Researcher: The target is dihydrodipicolinate reductase from Pseudooceanicola marinus, possibly just one domain of it: MSLSHHTVPHGLCALACLAFLSPPAEASDTHTISNRNDFVALVAGAQLSALGVTMRIDGDGRIRGEMLGTGLSGRWHWRDDLFCRQLSWGDRRSKEECQTVTLISQTLRFTSDAGEGQSKDFWLRR

The starting binder is a nanobody: QVQLQESGGGLVQAGGSLRLSCAASGTISSIYVMGWYRQAPGKERELVAGITNGGSANYADSVKSRFTISRDNAKNTVYLQMNSLKPEDTAVYYCAADDKDDIDYNYWGQGTQVTVSS

Folding the sequences together gives this model.
């Protein structure tokens, strides 16, 4: 049934919760970014990189970057504890999406649908 | 509509090598980028490597000199060659692919276990 030591105890919603039941013995570099000023301080001057996407997020509400060699632009604002943004690339536009932001070491995780949706990870590079 | 199937995981001694494969099937014309994430026990999932259709690759700093990602566009398959493996590389490795039309959406494999013994 379960494999003994490469299967962490997942509790009640192991895959869906992303809760990690083999916690580190001490603190991790994981925390949620809950306000605009902390978010801006984190991303200012940084390049965010993921599979096929690079972008920079400016404190004035602009997003600039590339998706697969196509120019990427957008706008963002902070609402409550969420990063809300709308993106354009080529002749396409996304809907506005409001996301929770979690810093994990040198990775920013954006989770769609106000934290209930899917996540996309970006490396922070300075 | 896209399915990703990983293979090649297993148990290996430190200093050894493994090659992971990920084959994509289904409506694959929507995929522009494929790559690998990993999740170690007690840690969050992290991006390991990614490669575009054009062959441009990116790597996490921790693996940059030891891992090589490549792709075979004819087979819609990406490979992760992992050399000089360390116990710290022990994790479930997940294949992922980015949708060209929905920047927030990824396709995910079910994962393959890599265990590096000391």
């Amino acid at each position: 049934m379960s494999l003994s030591h490469h299967t962490v105890p997942h509790g009640l919603c192991a895959l869906a919760c992303l809760a990690f039941l083999s916690p580190p013995a001490e603190a991790s570099d994981t925390h949620t970014i809950s306000n605009r000023n902390d978010f801006v301080a984190l991303v200012a001057g940084a390049q965010l990189s993921a599979l096929g996407v690079t972008m920079r997020i400016d404190g004035d509400g602009r997003i600039r970057g590339e998706m697969l060699g196509t120019g990427l632009s957008g706008r963002w604002h902070w609402r409550d504890d969420l990063f809300c943004r709308q993106l354009s690339w080529g002749d396409r536009r996304s809907k506005e999406e409001c996301q929770t932001v979690t810093l994990i070491s040198q990775t920013l995780r954006f989770t769609s649908d106000a934290g209930e949706g899917q996540s996309k990870d970006f490396w922070l590079r300075r | 509509q896209v399915q990703l199937q990983e293979s090649g995981g297993g148990l290996v001694q430190a200093g050894g090598s493994l090659r992971l494969s990920c084959a994509a099937s289904g409506t694959i014309s929507s995929i522009y980028v494929m790559g690998w994430y990993r999740q170690a026990p007690g840690k969050e999932r992290e991006l390991v490597a990614g490669i575009t259709n054009g062959g441009s690759a990116n790597y996490a700093d921790s693996v940059k000199s030891r891992f090589t990602i490549s792709r075979d566009n004819a087979k819609n398959t990406v490979y992760l060659q992992m050399n000089s493996l360390k116990p710290e590389d022990t994790a479930v490795y997940y294949c992922a692919a980015d949708d060209k039309d929905d920047i927030d959406y990824n396709y995910w494999g079910q994962g393959t276990q890599v265990t590096v013994s000391s």

Where does it sit?

Modeller: Across a site made of strands and loops. Numbering each chain sequentially, the binder's CDR1 lies against the target's L51, G52 and L68. CDR3 meets hydrophobic V53, M67 and W89 and charged R85, R92 and K120, while the framework reaches R109, D121 and W123. All structures and outcomes here are predictions, untested by experiment. Each mutant is compared with the best design so far, the template.

Researcher: What happens with V to G at position 33 and Y to K at position 105? V33 in CDR1 touches the target's L51, G52 and L68, and Y105 in CDR3 touches its Q118.

Modeller: The modelled interface improves greatly, and this mutant becomes the template. G33 only grazes L51, and K105 is marginal against Q118 and K120. However, the binder's Y32 gains the target's V53 and M67, and its N106 hydrogen-bonds to Q118. Less bulk may let the loops settle closer, though neither replacement can be credited alone.

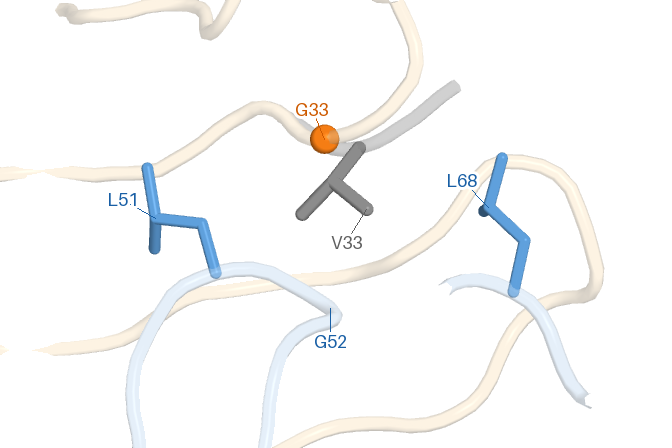
V to G at position 33 beside L51, G52 and L68, with the old side chain gray, the new one orange and target residues blue. In every panel, a dashed line is a polar contact in that particular model; the text goes by what most predictions agree on, which may be fewer bonds.

Researcher: And Y to A at position 32? That CDR1 tyrosine now contacts the target's G52, V53, M67 and L68 and hydrogen-bonds to K120.

Modeller: It ranks better and is carried forward. A32 keeps only G52 and L68, but the binder's D98 gains hydrogen bonds to the target backbone at L51 and G52. Removing the ring probably lets that aspartate approach the loop.

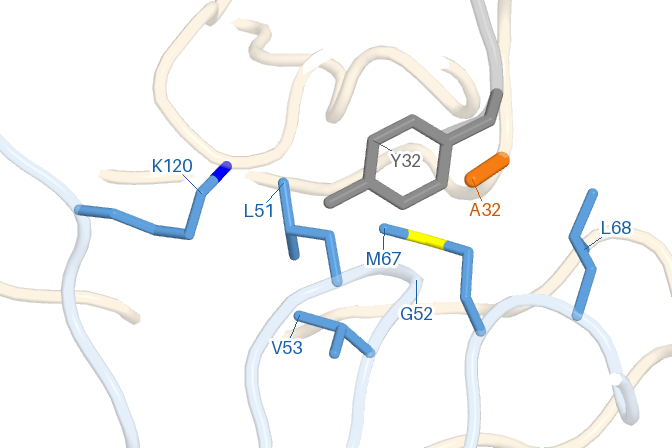
Y to A at position 32, with target residues including G52, M67, L68 and K120.

Researcher: What about A to D at position 32, where alanine rests against the target's G52 and L68?

Modeller: Predicted affinity decreases, so alanine stays. D32 retains only L68, and the binder's D98 loses its hydrogen bond to L51. A carboxylate is probably poorly suited to this nonpolar patch.

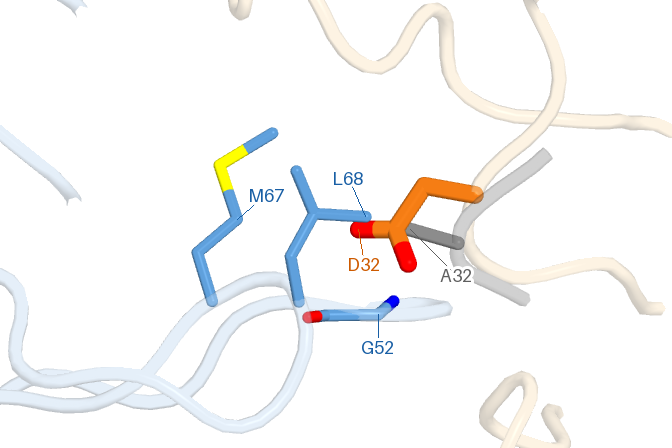
A to D at position 32, near the target's G52, M67 and L68.

Researcher: In CDR3, D98 bonds to the target's L51 and G52 backbone and forms a salt bridge with K120. How does D to W at position 98 fare?

Modeller: It ranks far worse and is dropped. W98 still leans on L51, but the hydrogen bonds and salt bridge disappear. Hydrophobic bulk apparently cannot stand in for those polar links.

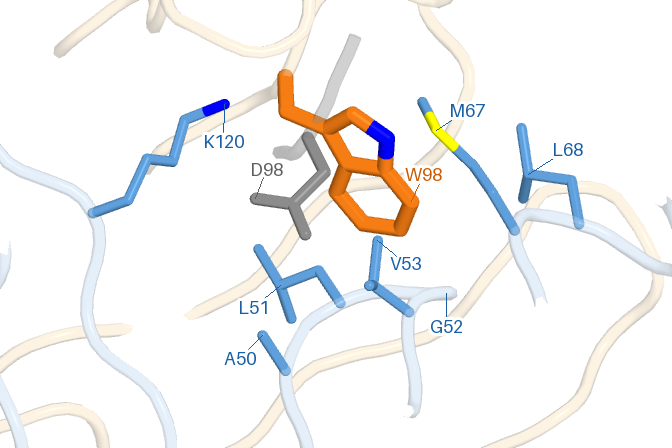
D to W at position 98, with target residues including L51, G52 and K120.

Researcher: D104, also in CDR3, pairs with the target's R85 but sits near the like-charged E97. What of D to Y at position 104?

Modeller: The modelled interface deteriorates sharply, and the template stands. Y104 spreads over the target's R85, L87, Q99, K120 and F122, yet forfeits the salt bridge. That charge pair seems worth more than the added surface or any relief from E97.

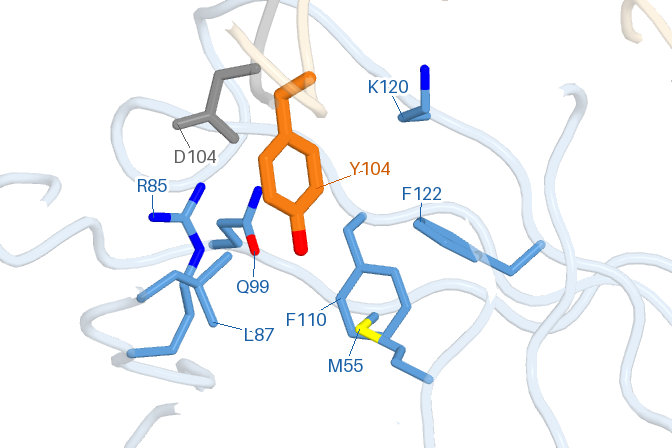
D to Y at position 104, with target residues including R85, L87, Q99 and F122.

Researcher: Take K to R at position 100 with N to V at position 106, both in CDR3. K100 touches the target's L68 and bonds through its backbone to W89. N106 hydrogen-bonds to K120 and the S119 backbone.

Modeller: This mutant outperforms the template in silico and takes its place. R100 keeps the lysine's contacts, while V106 trades hydrogen bonds for packing against K120, which the binder's D98 now also presses against. Valine may suit the hydrocarbon stem of the target's lysine, but the two effects are not separated.

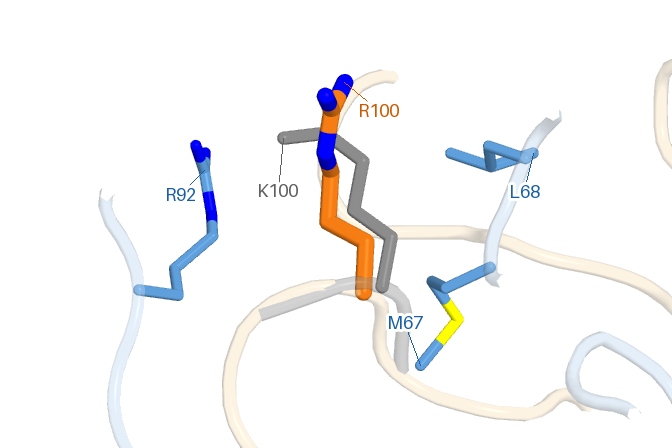
K to R at position 100, near the target's M67, L68 and R92.

Researcher: Suppose we combine A to Y at position 32 and V to T at position 106. The alanine touches the target's G52 and L68, the valine its K120.

Modeller: The pair ranks lower and is not kept. Y32 regains V53 and M67, T106 only brushes Q118 and K120, and the binder's D98 loses its bond to L51. That fits the ring obstructing D98, although threonine may contribute.

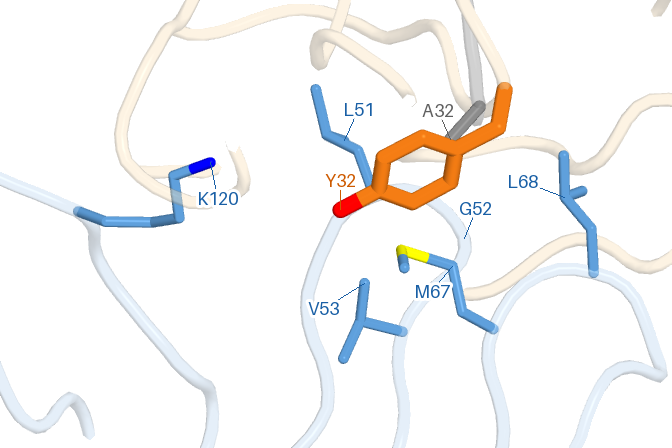
A to Y at position 32, with target residues including L51, V53, M67 and L68.

Researcher: I103 in CDR3 lies against the target's L87 and W89, with a backbone hydrogen bond to K120. What does I to V at position 103 do?

Modeller: Predicted affinity is essentially unchanged, so isoleucine remains. V103 preserves those contacts and adds V53 and M67. Either branched side chain seems to fit this hydrophobic pocket.

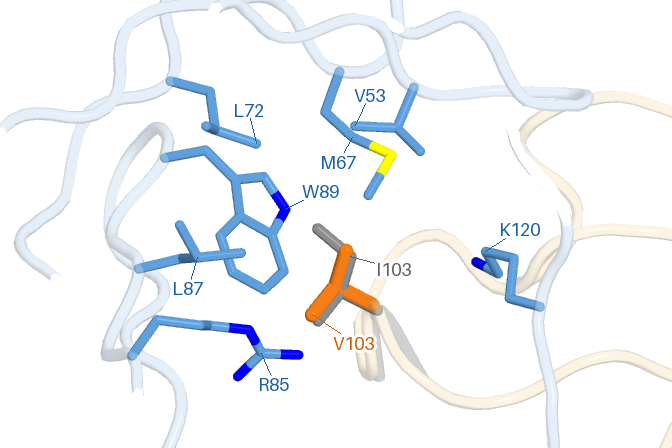
I to V at position 103, with target residues including V53, M67, L87 and W89.

Researcher: How about A to I at position 96 with V to T at position 106? A96 in CDR3 skims the target's L51, and V106 rests on K120.

Modeller: It underperforms in silico, leaving the template as it is. I96 contacts L51, and T106 makes a backbone hydrogen bond to Q118 in place of packing against K120. The binder's L47 loses L51 and D121. Crowding near L51 or a more polar position 106 could be responsible.

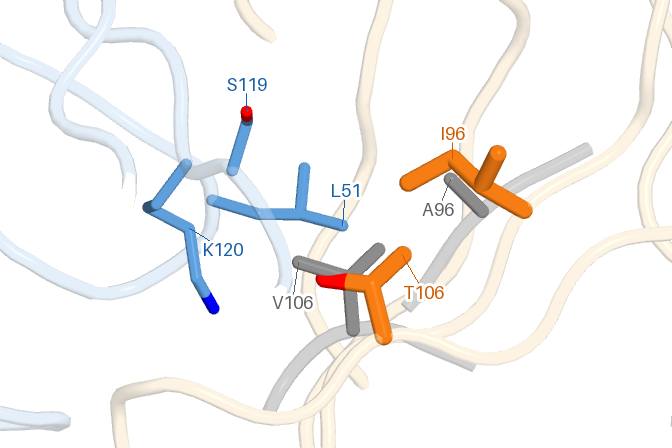
V to T at position 106 and A to I at position 96, with the target's L51, S119 and K120.

Researcher: And A to Y at position 32 with G to A at position 33? A32 meets the target's G52 and L68, while G33 hardly reaches L51 and G52.

Modeller: The modelled interface deteriorates, so neither is adopted. Y32 covers G52, V53, M67 and L68 and bonds to the L51 backbone, and A33 touches L51. The binder's D98 again loses its own bond to L51, suggesting that bulk in CDR1 competes with it.

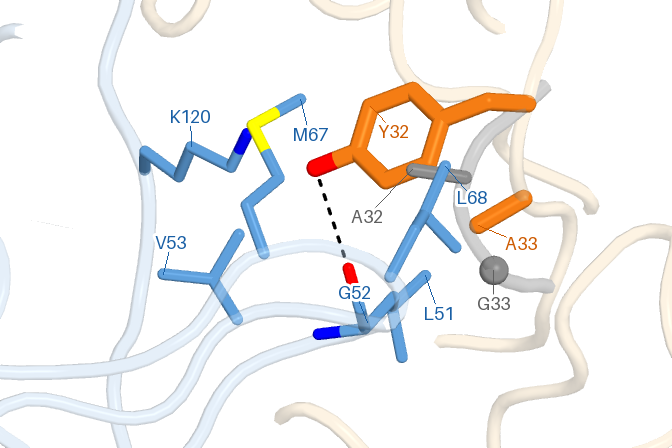
A to Y at position 32 and G to A at position 33, with target residues including L51, G52 and L68.

Researcher: In CDR2, N53 touches the target's L68. What comes of N to Y at position 53?

Modeller: It ranks about level, and the template is retained. Y53 makes only glancing contact with L68, so this position probably contributes little.

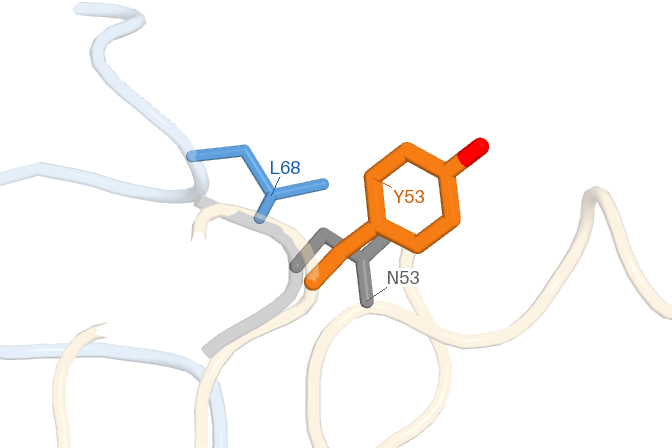
N to Y at position 53, beside the target's L68.

Researcher: What about D to F at position 99, where the CDR3 aspartate only skirts the target's M67?

Modeller: The ranking holds steady, and aspartate stays. F99 is just as peripheral, which likely explains why such different chemistry is tolerated.

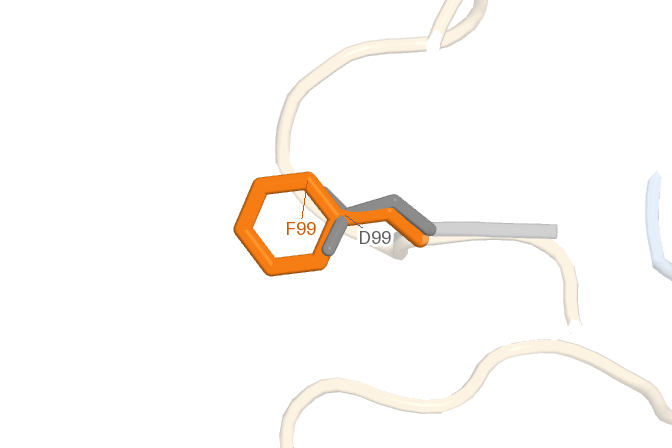
D to F at position 99, with no target residue close enough to be drawn.

Researcher: Consider D to N at position 98. The aspartate hydrogen-bonds to the target's L51 and G52 backbone and pairs with K120.

Modeller: Predicted affinity decreases steeply, and the replacement is discarded. N98 holds on to L51 but loses the G52 bond and the salt bridge. Since asparagine is nearly the same size, this points to the negative charge as the key feature.

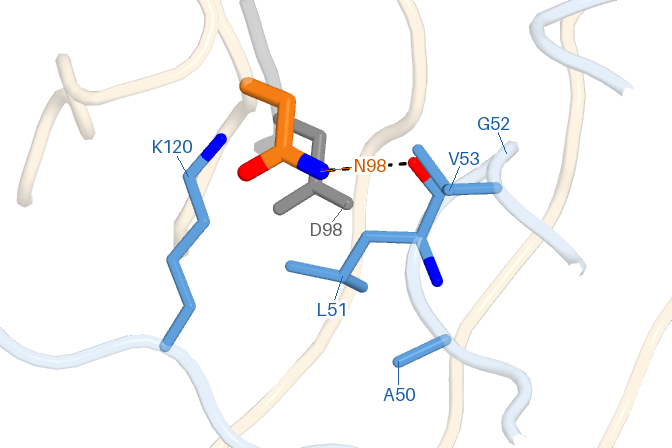
D to N at position 98, with target residues including L51, G52 and K120.

Researcher: What of I to T at position 31 with D to K at position 101? I31 in CDR1 grazes the target's L68, and D101 in CDR3 forms a salt bridge with R92.

Modeller: This mutant ranks worse and is set aside. T31 remains marginal, while K101 lies against R92 without the salt bridge. Placing positive charge beside arginine is the likelier cause, though it is not isolated.

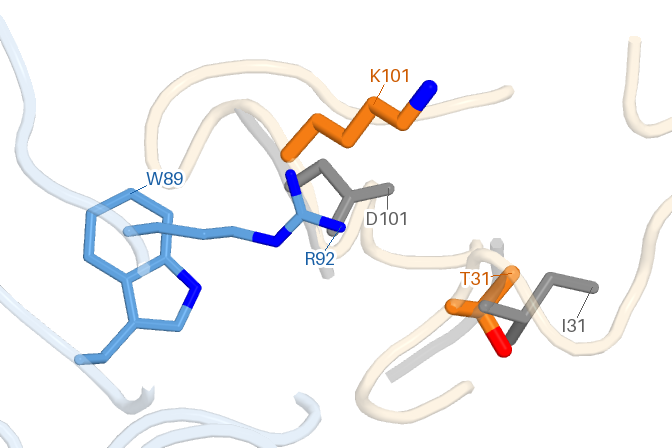
D to K at position 101 and I to T at position 31, with the target's W89 and R92.

Researcher: R100 touches the target's L68 and bonds through its backbone to W89. How does R to F at position 100 compare?

Modeller: It performs much the same in silico, so arginine stays. F100 contacts M67, L68, W89 and R92 and keeps the backbone bond, which may matter more than the side chain.

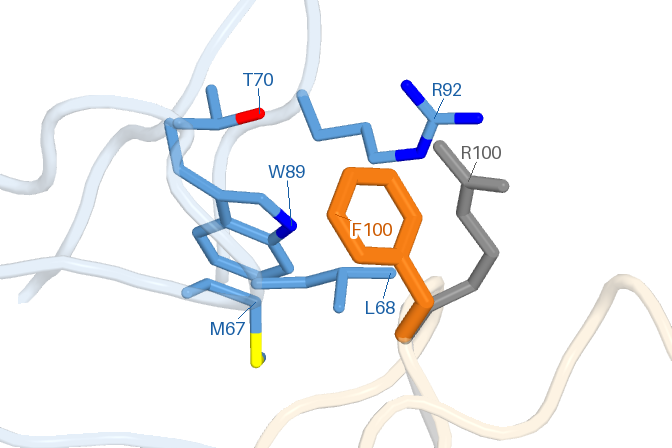
R to F at position 100, with target residues including M67, L68, W89 and R92.

Researcher: In CDR1, I31 and M34 only brush the target's L68 and L51, respectively. What follows from I to F at position 31 and M to F at position 34?

Modeller: The mutant ranks lower and is not carried forward. F31 has no stable target contact, F34 stays marginal, and the binder's A32, L47 and N53 each lose packing. The rings may shift CDR1, but their own contacts do not explain the result.

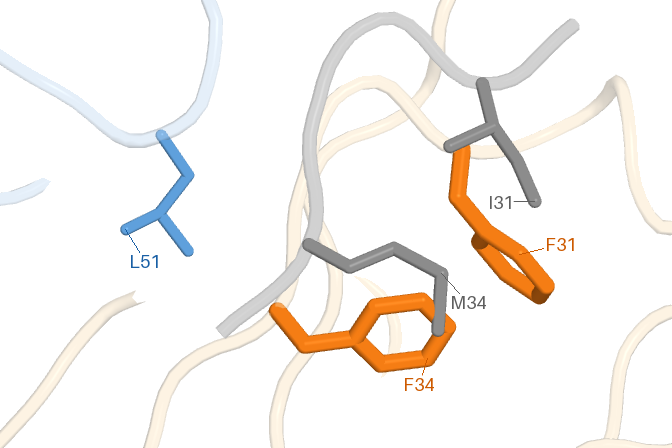
M to F at position 34 and I to F at position 31, with the target's L51.

Researcher: Y59 in CDR2 makes a backbone hydrogen bond to the target's R125. What about Y to W at position 59?

Modeller: The modelled interface is no better or worse, and tyrosine remains. W59 makes the same bond, presumably because it does not depend on the ring.

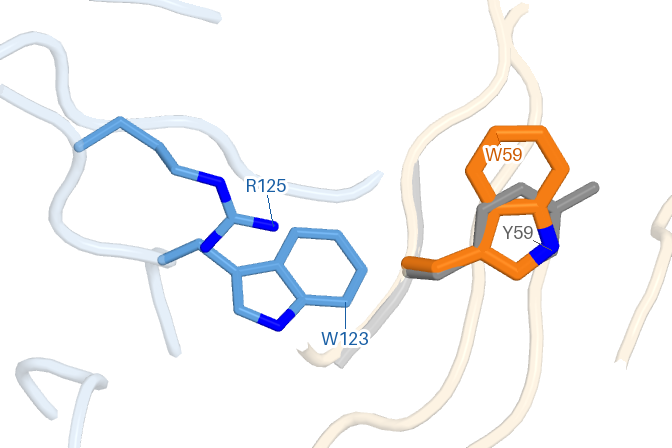
Y to W at position 59, near the target's W123 and R125.

Researcher: And I to W at position 103, where isoleucine meets the target's L87 and W89 and bonds through its backbone to K120?

Modeller: It underperforms in silico and is dropped. W103 keeps those contacts and adds V53, M55, M67, L72 and F122. A pocket that accepts isoleucine and valine may be overfilled by tryptophan.

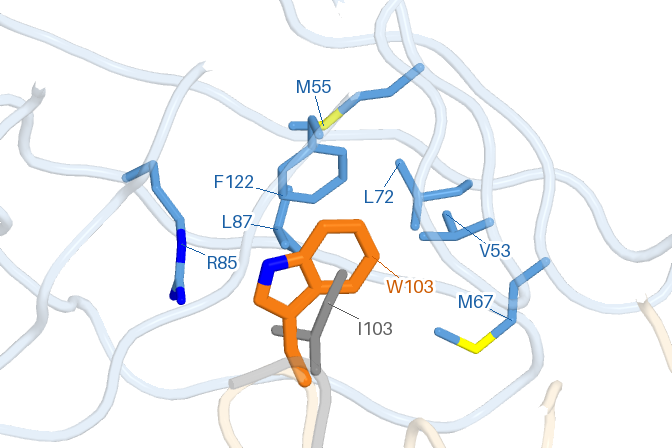
I to W at position 103, with target residues including V53, M55, L87 and F122.

Researcher: Which design is best overall?

Modeller: The template carrying A32, G33, R100, K105 and V106. It ranks far higher than the start and has a confidently predicted interface: QVQLQESGGGLVQAGGSLRLSCAASGTISSIAGMGWYRQAPGKERELVAGITNGGSANYADSVKSRFTISRDNAKNTVYLQMNSLKPEDTAVYYCAADDRDDIDKVYWGQGTQVTVSS

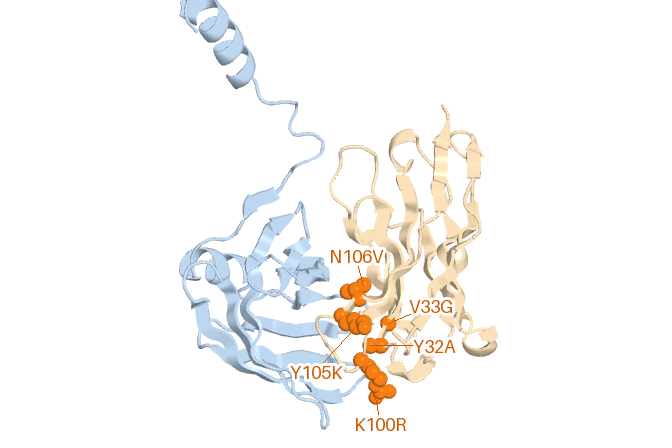
The whole final complex, with the target pale blue, the binder pale orange and side chains that differ from the start as orange spheres.

Researcher: So what does this target want from a binder?

Modeller: The predictions favor acidic CDR3 residues facing its basic ones, above all D98 against K120 and the L51–G52 backbone, and D104 against R85. D101 opposite R92 probably helps too. They favor a small, nonpolar residue at binder position 32 and a medium, branched hydrophobe at 103. Glycine at 33 and valine at 106 also appear suitable, though both arrive with other replacements. The framework keeps E44 paired with the target's R109 and L47 against W123, while binder positions 53, 59, 99 and 100 tolerate the aromatics tried. Avoid neutralizing the key aspartates, adding bulk to CDR1, charging position 32 or overfilling the pocket at 103, since extra contact alone does not raise predicted affinity here.